# Mutational analysis of a minibinder against an AlpA family regulator

The target was an AlpA family transcriptional regulator from Azonexus.

Target sequence: MVNKEKVLAEEEKLVARQRAEARRAIVHQLLEQFSRLPNEAHVRLPVVMALYACSAATVWRNVKTGAVPVPRKFGSRVTAWNVGELRASLAA

Starting binder sequence: QSEPREYTEADRAIDRIVEEAMDRAIDRVTREMRERGLPITPAPIVEFEGEDEIDEANRRAQEIADAQ

Co-folded model of the target and the binder:
Amino acid sequence: MVNKEKVLAEEEKLVARQRAEARRAIVHQLLEQFSRLPNEAHVRLPVVMALYACSAATVWRNVKTGAVPVPRKFGSRVTAWNVGELRASLAA
Amino acid sequence: QSEPREYTEADRAIDRIVEEAMDRAIDRVTREMRERGLPITPAPIVEFEGEDEIDEANRRAQEIADAQ
């Protein structure tokens, strides 16, 4: 049996690992950037998911219960959360 | 959160839509950064290159959540 199939499988595992590492790095950058934003700024859903360490479904459920602040809509397409409100919610 | 909650089929749909959009956006940003050698830049709204896809995914997720 030629080892080419094993080499390809190991390459696929490496690519998957690199993707997971990239996602973790980007999430950490978003959190780091969040710490530097003024209270007047707004952030989108991926940052909120990272801040509360929860899924999108959980974010939306928590908006309904009041555990996460209600987001603001910018025009018809963009939904974003106020940074100051998020900070106040997380400190509570 | 004071209430325990089942993970419903609506929850699965919401998470699938958002996770797929995030994965696509992350893959695209990661590829562009490698090709350009540039860091992710700060902004008043934290910018993802796939913002249109994230916004659409979030809109659809909100519609599902509102229907519950």
């Amino acid at each position: 049996m030629v080892n080419k199939e094993k080499v390809l499988a190991e390459e696929e595992k490496l690519v998957a690992r690199q993707r997971a590492e990239a996602r973790r790095a980007i999430v950490h950058q978003l959190l780091e950037q969040f710490s530097r934003l003024p209270n007047e700024a707004h952030v989108r859903l991926p940052v909120v998911m990272a801040l509360y360490a929860c899924s999108a479904a959980t974010v939306w459920r928590n908006v309904k219960t009041g555990a996460v602040p209600v987001p603001r809509k910018f025009g018809s397409r963009v939904t974003a959360w106020n940074v100051g409100e998020l900070r106040a919610s997380l400190a509570a | 959160q004071s209430e325990p909650r089942e993970y419903t089929e609506a929850d699965r749909a919401i998470d699938r839509i958002v996770e797929e959009a995030m994965d696509r956006a992350i893959d695209r940003v990661t590829r562009e950064m490698r090709e350009r050698g540039l860091p992710i830049t700060p902004a008043p709204i934290v910018e993802f290159e796939g913002e249109d896809e994230i916004d659409e995914a979030n809109r659809r997720a909100q519609e599902i959540a509102d229907a519950q």

All structures and binding outcomes reported here were predicted by computation, not measured.

## 1. D15Y+I26Q+I45H

Binder D15 hydrogen-bonded to target S55 and the backbone of A56 and A57. Binder I26 lay against target R23 and I26, while binder I45 had no consistent partner. The mutations lowered predicted binding, and the starting design remained the current lead. The mutant could not be placed reliably, possibly because tyrosine could not reproduce the aspartate's hydrogen bonds.

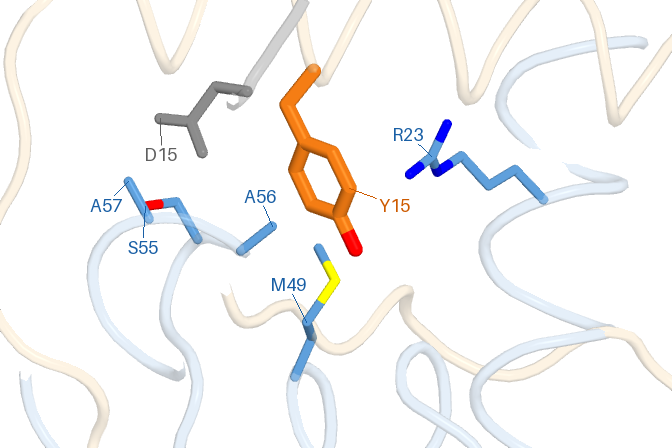
D15Y overlaid on the earlier pose near target S55, A56 and A57, with the old side chain gray, the new one orange and target residues blue. Only one of the repeated predictions is pictured each time, with dashes for its possible hydrogen bonds; the text follows the consensus of the predictions, so the two can differ.

## 2. N58T+A65M

In the binder's third helix, N58 touched target L45, and A65 made a backbone hydrogen bond to target K64. The mutant was predicted to bind far more strongly and became the current lead. T58 contacted target L45, W60 and T79, while M65 kept the hydrogen bond and added target A57, W60, R61 and K64. Fuller nonpolar packing around W60 probably helped, although neither mutation was tested alone.

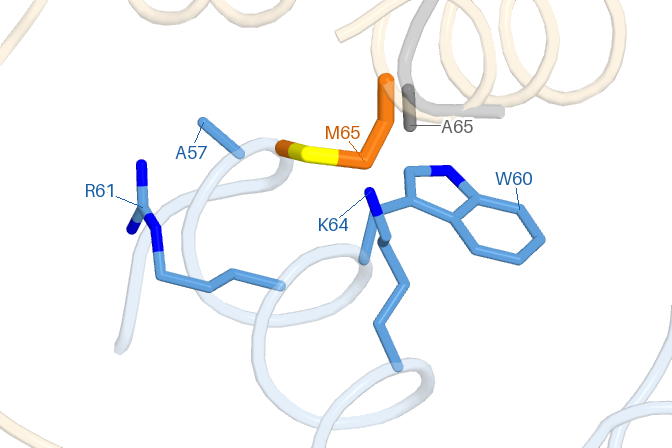
A65M beside target A57, W60, R61 and K64.

## 3. M22D+D23A

In the binder's first helix, M22 rested on target R23, P46 and M49, and D23 touched target R19 and formed a salt bridge with R23. The mutations left the modelled hold far looser than the current lead's and were dropped. No dependable complex emerged. Putting a charge against a nonpolar patch and removing a salt bridge were both plausible causes.

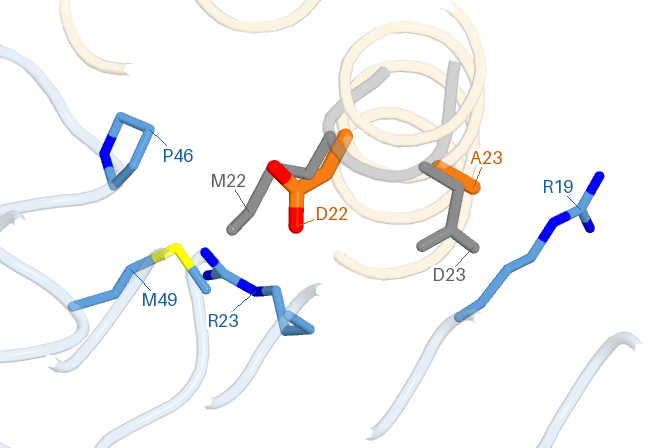
M22D+D23A with target R19, R23, P46 and M49.

## 4. A61L+Q62H

Binder A61 grazed target W60, while Q62 contacted that ring and hydrogen-bonded to target K73. With these mutations, predicted binding fell sharply, and the current lead stood. Both new residues touched W60, but the K73 bond disappeared, the binder shifted, and its V18 left target L45. The bulkier leucine may have forced the shift.

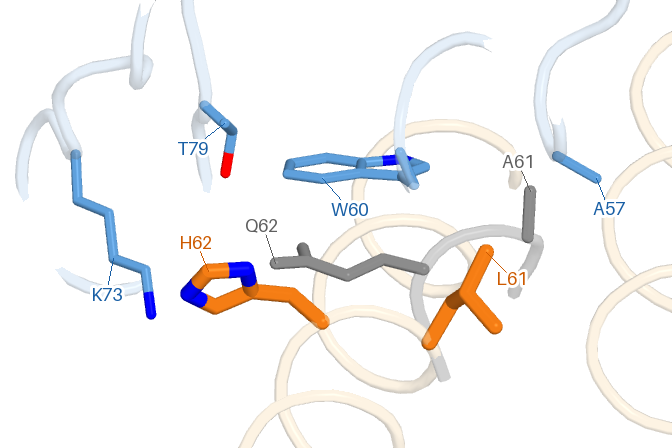
A61L+Q62H near target W60 and K73.

## 5. R34H+M65L

Binder R34, in the first helix, hydrogen-bonded to target Q18, and binder M65 spanned target A57, W60, R61 and K64. The mutant was predicted to bind less strongly than the current lead and was discarded. H34 had no lasting contact, L65 reached only W60 and K64, and binder Q62 lost its bond to target K73. Branched leucine seemed to lack methionine's reach, though either mutation could have contributed.

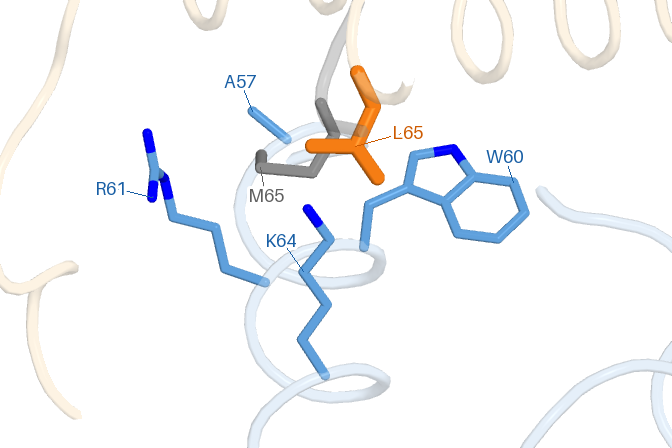
M65L beside target A57, W60, R61 and K64.

## 6. E51Y+T58K

Binder loop residue E51 formed a salt bridge with target R44, and binder T58 sat against target L45, W60 and T79. The mutations greatly loosened the computed hold relative to the current lead and were not kept. The binding geometry was uncertain, but a long, charged lysine probably suited threonine's largely nonpolar site poorly.

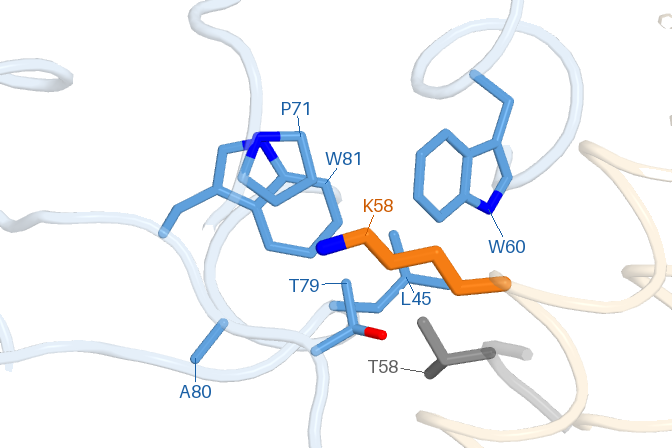
T58K overlaid on the earlier pose among target L45, W60, T79 and W81.

## 7. D11Q+T58F

Binder D11, in the first helix, touched target A57 and paired with R61, while binder T58 adjoined target W60. When both were replaced, predicted binding dropped far below that of the current lead, which was retained. No reliable arrangement was found. Phenylalanine, like lysine, may have been too large for position 58, and the lost salt bridge may have added to the cost.

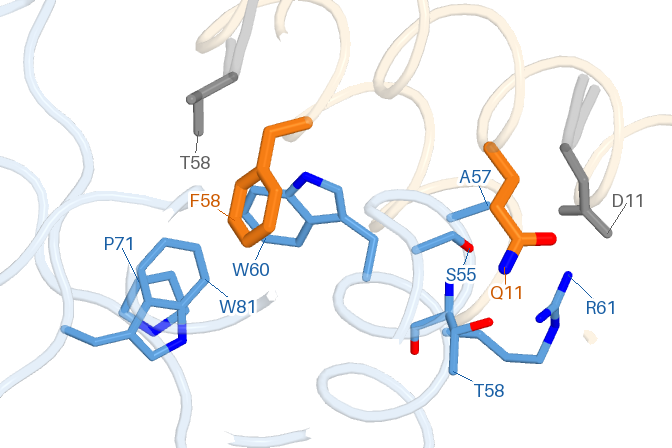
D11Q+T58F overlaid on the earlier pose near target A57, W60, R61 and W81.

## 8. D15N+A61Q

Binder D15 bonded to target S55, A56 and A57, whereas binder A61 only brushed target W60. The mutant appeared in the prediction to bind far less strongly than the current lead and was set aside. Its placement was unresolved. Neutral asparagine may have engaged the backbone at the start of the target helix less well than aspartate, but added bulk at binder position 61 was also suspect.

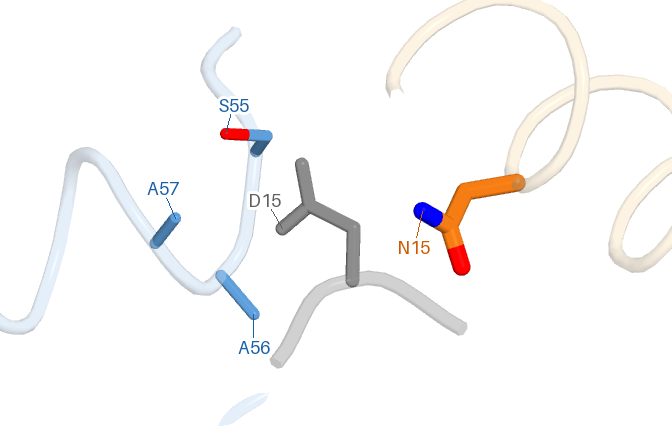
D15N overlaid on the earlier pose beside target S55, A56 and A57.

## 9. D15L+A43I

Binder D15 engaged the backbone of target A56 and A57, and A43, in the binder's second helix, touched target I26. The mutations left the predicted grip far weaker, so the current lead stayed. No trustworthy complex was obtained. Leucine's side chain cannot accept hydrogen bonds, a likely cost that was not separated from that of A43I.

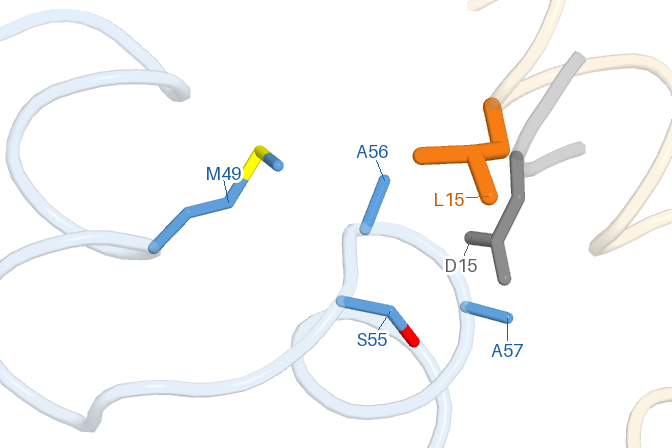
D15L overlaid on the earlier pose near target M49, S55, A56 and A57.

## 10. D15E+D23Q

Binder D15 bonded to target S55, A56 and A57, and binder D23 paired with target R23. Applying the mutations reduced expected binding steeply, leaving the current lead in place. The mutant had no well-defined position on the target. Glutamate preserved the charge but may have been too long, while glutamine could not maintain the salt bridge.

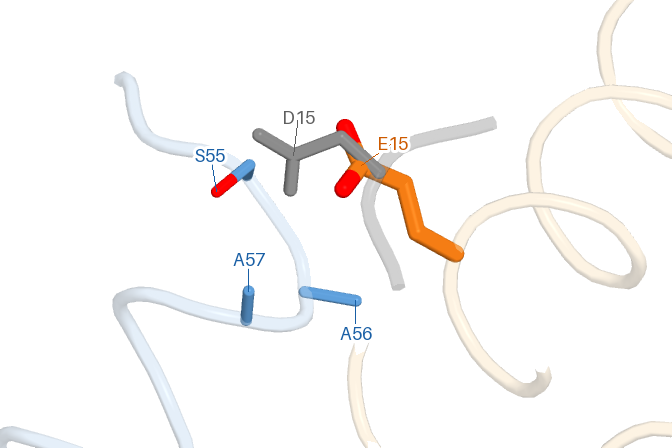
D15E beside target S55, A56 and A57.

## 11. R5E+D27E+P44S

Binder loop residue R5 lay against the like-charged target R61, binder D27 paired with target R19, and binder P44 skimmed target Q33. The mutant was computed to bind far more strongly and became the current lead. E5 and S44 made no persistent contacts, E27 kept the salt bridge, and the first helix gained packing against target A22 and R23. Relief of charge repulsion was a plausible contributor, as was glutamate's longer reach at position 27.

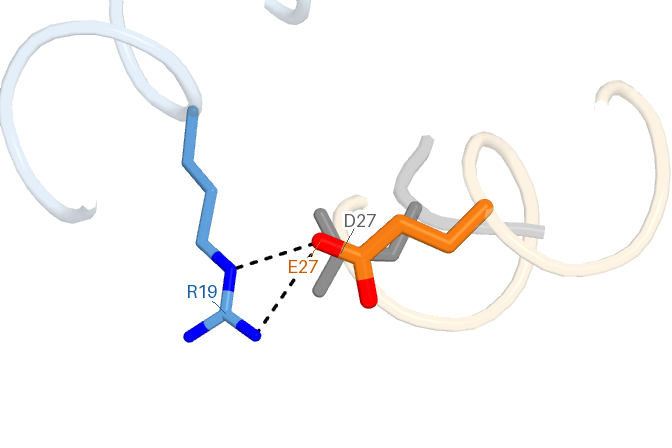
D27E with target R19.

## 12. I26L+V29R+Q62R

Binder I26 contacted target A22, R23 and I26, binder V29 had no regular partner, and binder Q62 met target W60 and K73. The mutations left the predicted hold about as it was, and the current lead was kept. Neither L26 nor R29 engaged the target consistently, and R62 stayed on W60 but placed its positive charge near K73. These apparently unfavorable changes did not explain the neutral result.

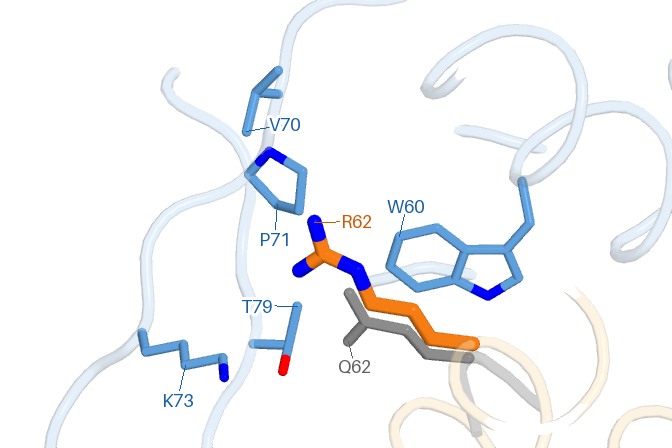
Q62R near target W60 and K73.

## 13. V18P+D55P

Binder V18 rested against target L45, M49 and A56, while binder D55 paired with target R44 and touched V78. With both prolines introduced, predicted binding fell far below the current lead's, and the mutant was rejected. It could not be positioned with any certainty. Both sites were helical, so proline probably disrupted the backbone as well as removing contacts.

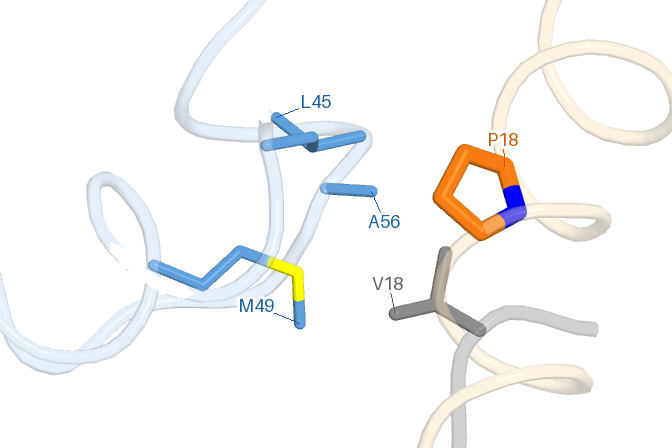
V18P with target L45, M49 and A56.

## 14. D15E+E19D+D55E

Binder D15 bonded to target S55, A56 and A57, while binder E19 and D55 paired with target R23 and R44, respectively. The mutant was predicted to bind far less strongly than the current lead and was dropped. D19 kept its salt bridge, but E15 lost the backbone bonds while retaining S55, and E55 left R44 for target R77 and T79. Every charge was conserved, suggesting that side-chain length mattered.

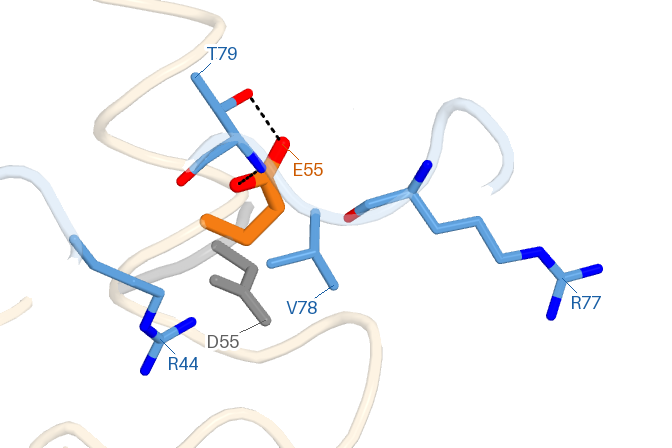
D55E among target R44, R77, V78 and T79.

## 15. E49M+E51Y

In the loop before the binder's third helix, E49 had no stable contact and E51 paired with target R44. The mutations tightened the modelled hold, and this mutant became the current lead. Binder M49 reached target I26, Y51 lay against R44, and binder T58 gained target W81. New packing apparently outweighed losing the salt bridge and binder D15's bond to target S55. Tolerance of Y51 here also implicated T58K in mutant 6.

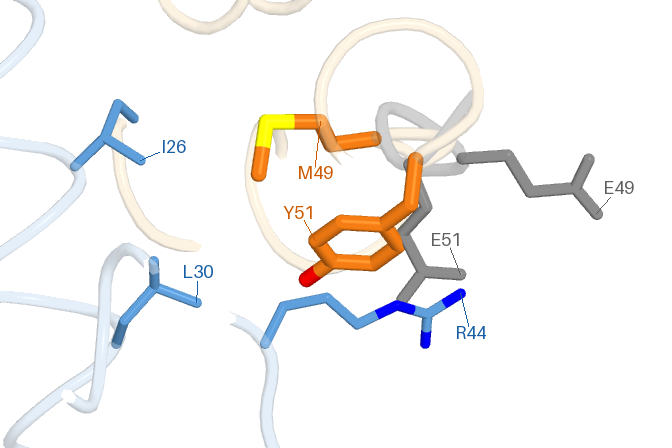
E49M+E51Y with target I26, L30 and R44.

## 16. R59K+Q62P+D66N

In the binder's third helix, R59 touched target R77 and bonded to its backbone, Q62 met target W60 and K73, and D66 grazed target K64. With these mutations, predicted binding stayed roughly flat, and the current lead was unchanged. K59 bonded to the backbone of target S76, and P62 kept only the W60 contact, which binder T58 lost. The K73 bond thus seemed dispensable, pointing toward A61L in mutant 4.

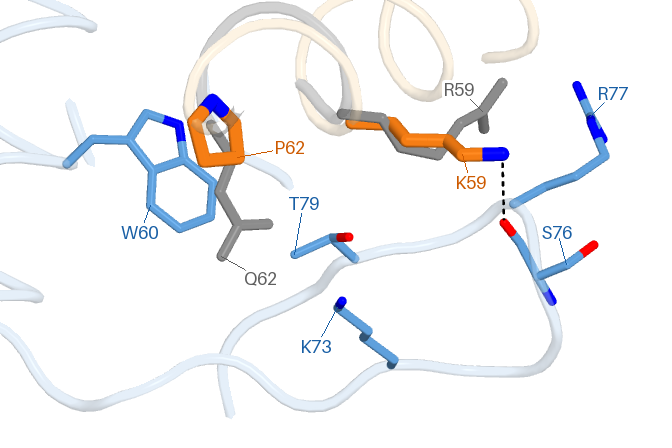
R59K+Q62P near target W60, K73, S76 and R77.

## Final design and target preferences

The best design carried R5E+D27E+P44S+E49M+E51Y+N58T+A65M and was predicted to bind far more strongly than the starting binder, with a confidently modelled interface.

Final sequence: QSEPEEYTEADRAIDRIVEEAMDRAIERVTREMRERGLPITPASIVEFMGYDEIDEATRRAQEIMDAQ

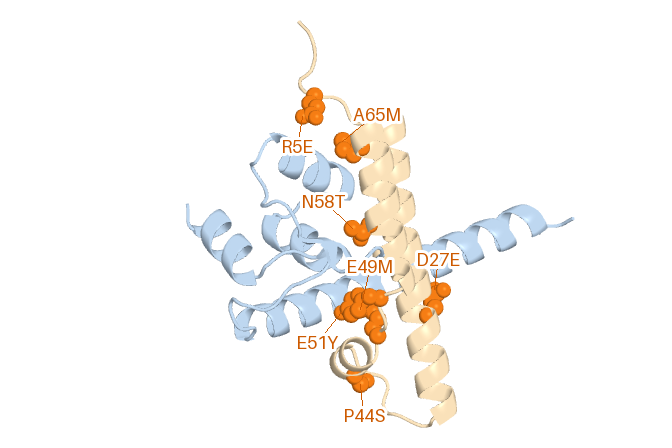
The final complex, with the target pale blue, the binder pale orange and side chains that differ from the start as orange spheres.

In the binder's first helix, the predictions favored aspartate at position 15, bonded to the backbone of target A56 and A57. Every replacement fared worse, although always alongside other mutations. They also favored keeping nonpolar V18 and M22 against target L45 and P46, and acidic residues at binder positions 11, 19, 23 and 27 facing target R61, R23 and R19.

In the third helix, the preferred combination was a compact threonine at 58 and a long, flexible methionine at 65 around target W60, with aspartate at 55 pairing with target R44. In the preceding loop, methionine at 49 and tyrosine at 51 together supplied packing against target I26 and R44. Binder positions 26 and 62 appeared more tolerant.

With the caveat that no mutation was tested alone, the predictions favored avoiding large residues at binder positions 58 and 61, a negative charge at 22, proline at 18 or 55, and a positive charge near target R61.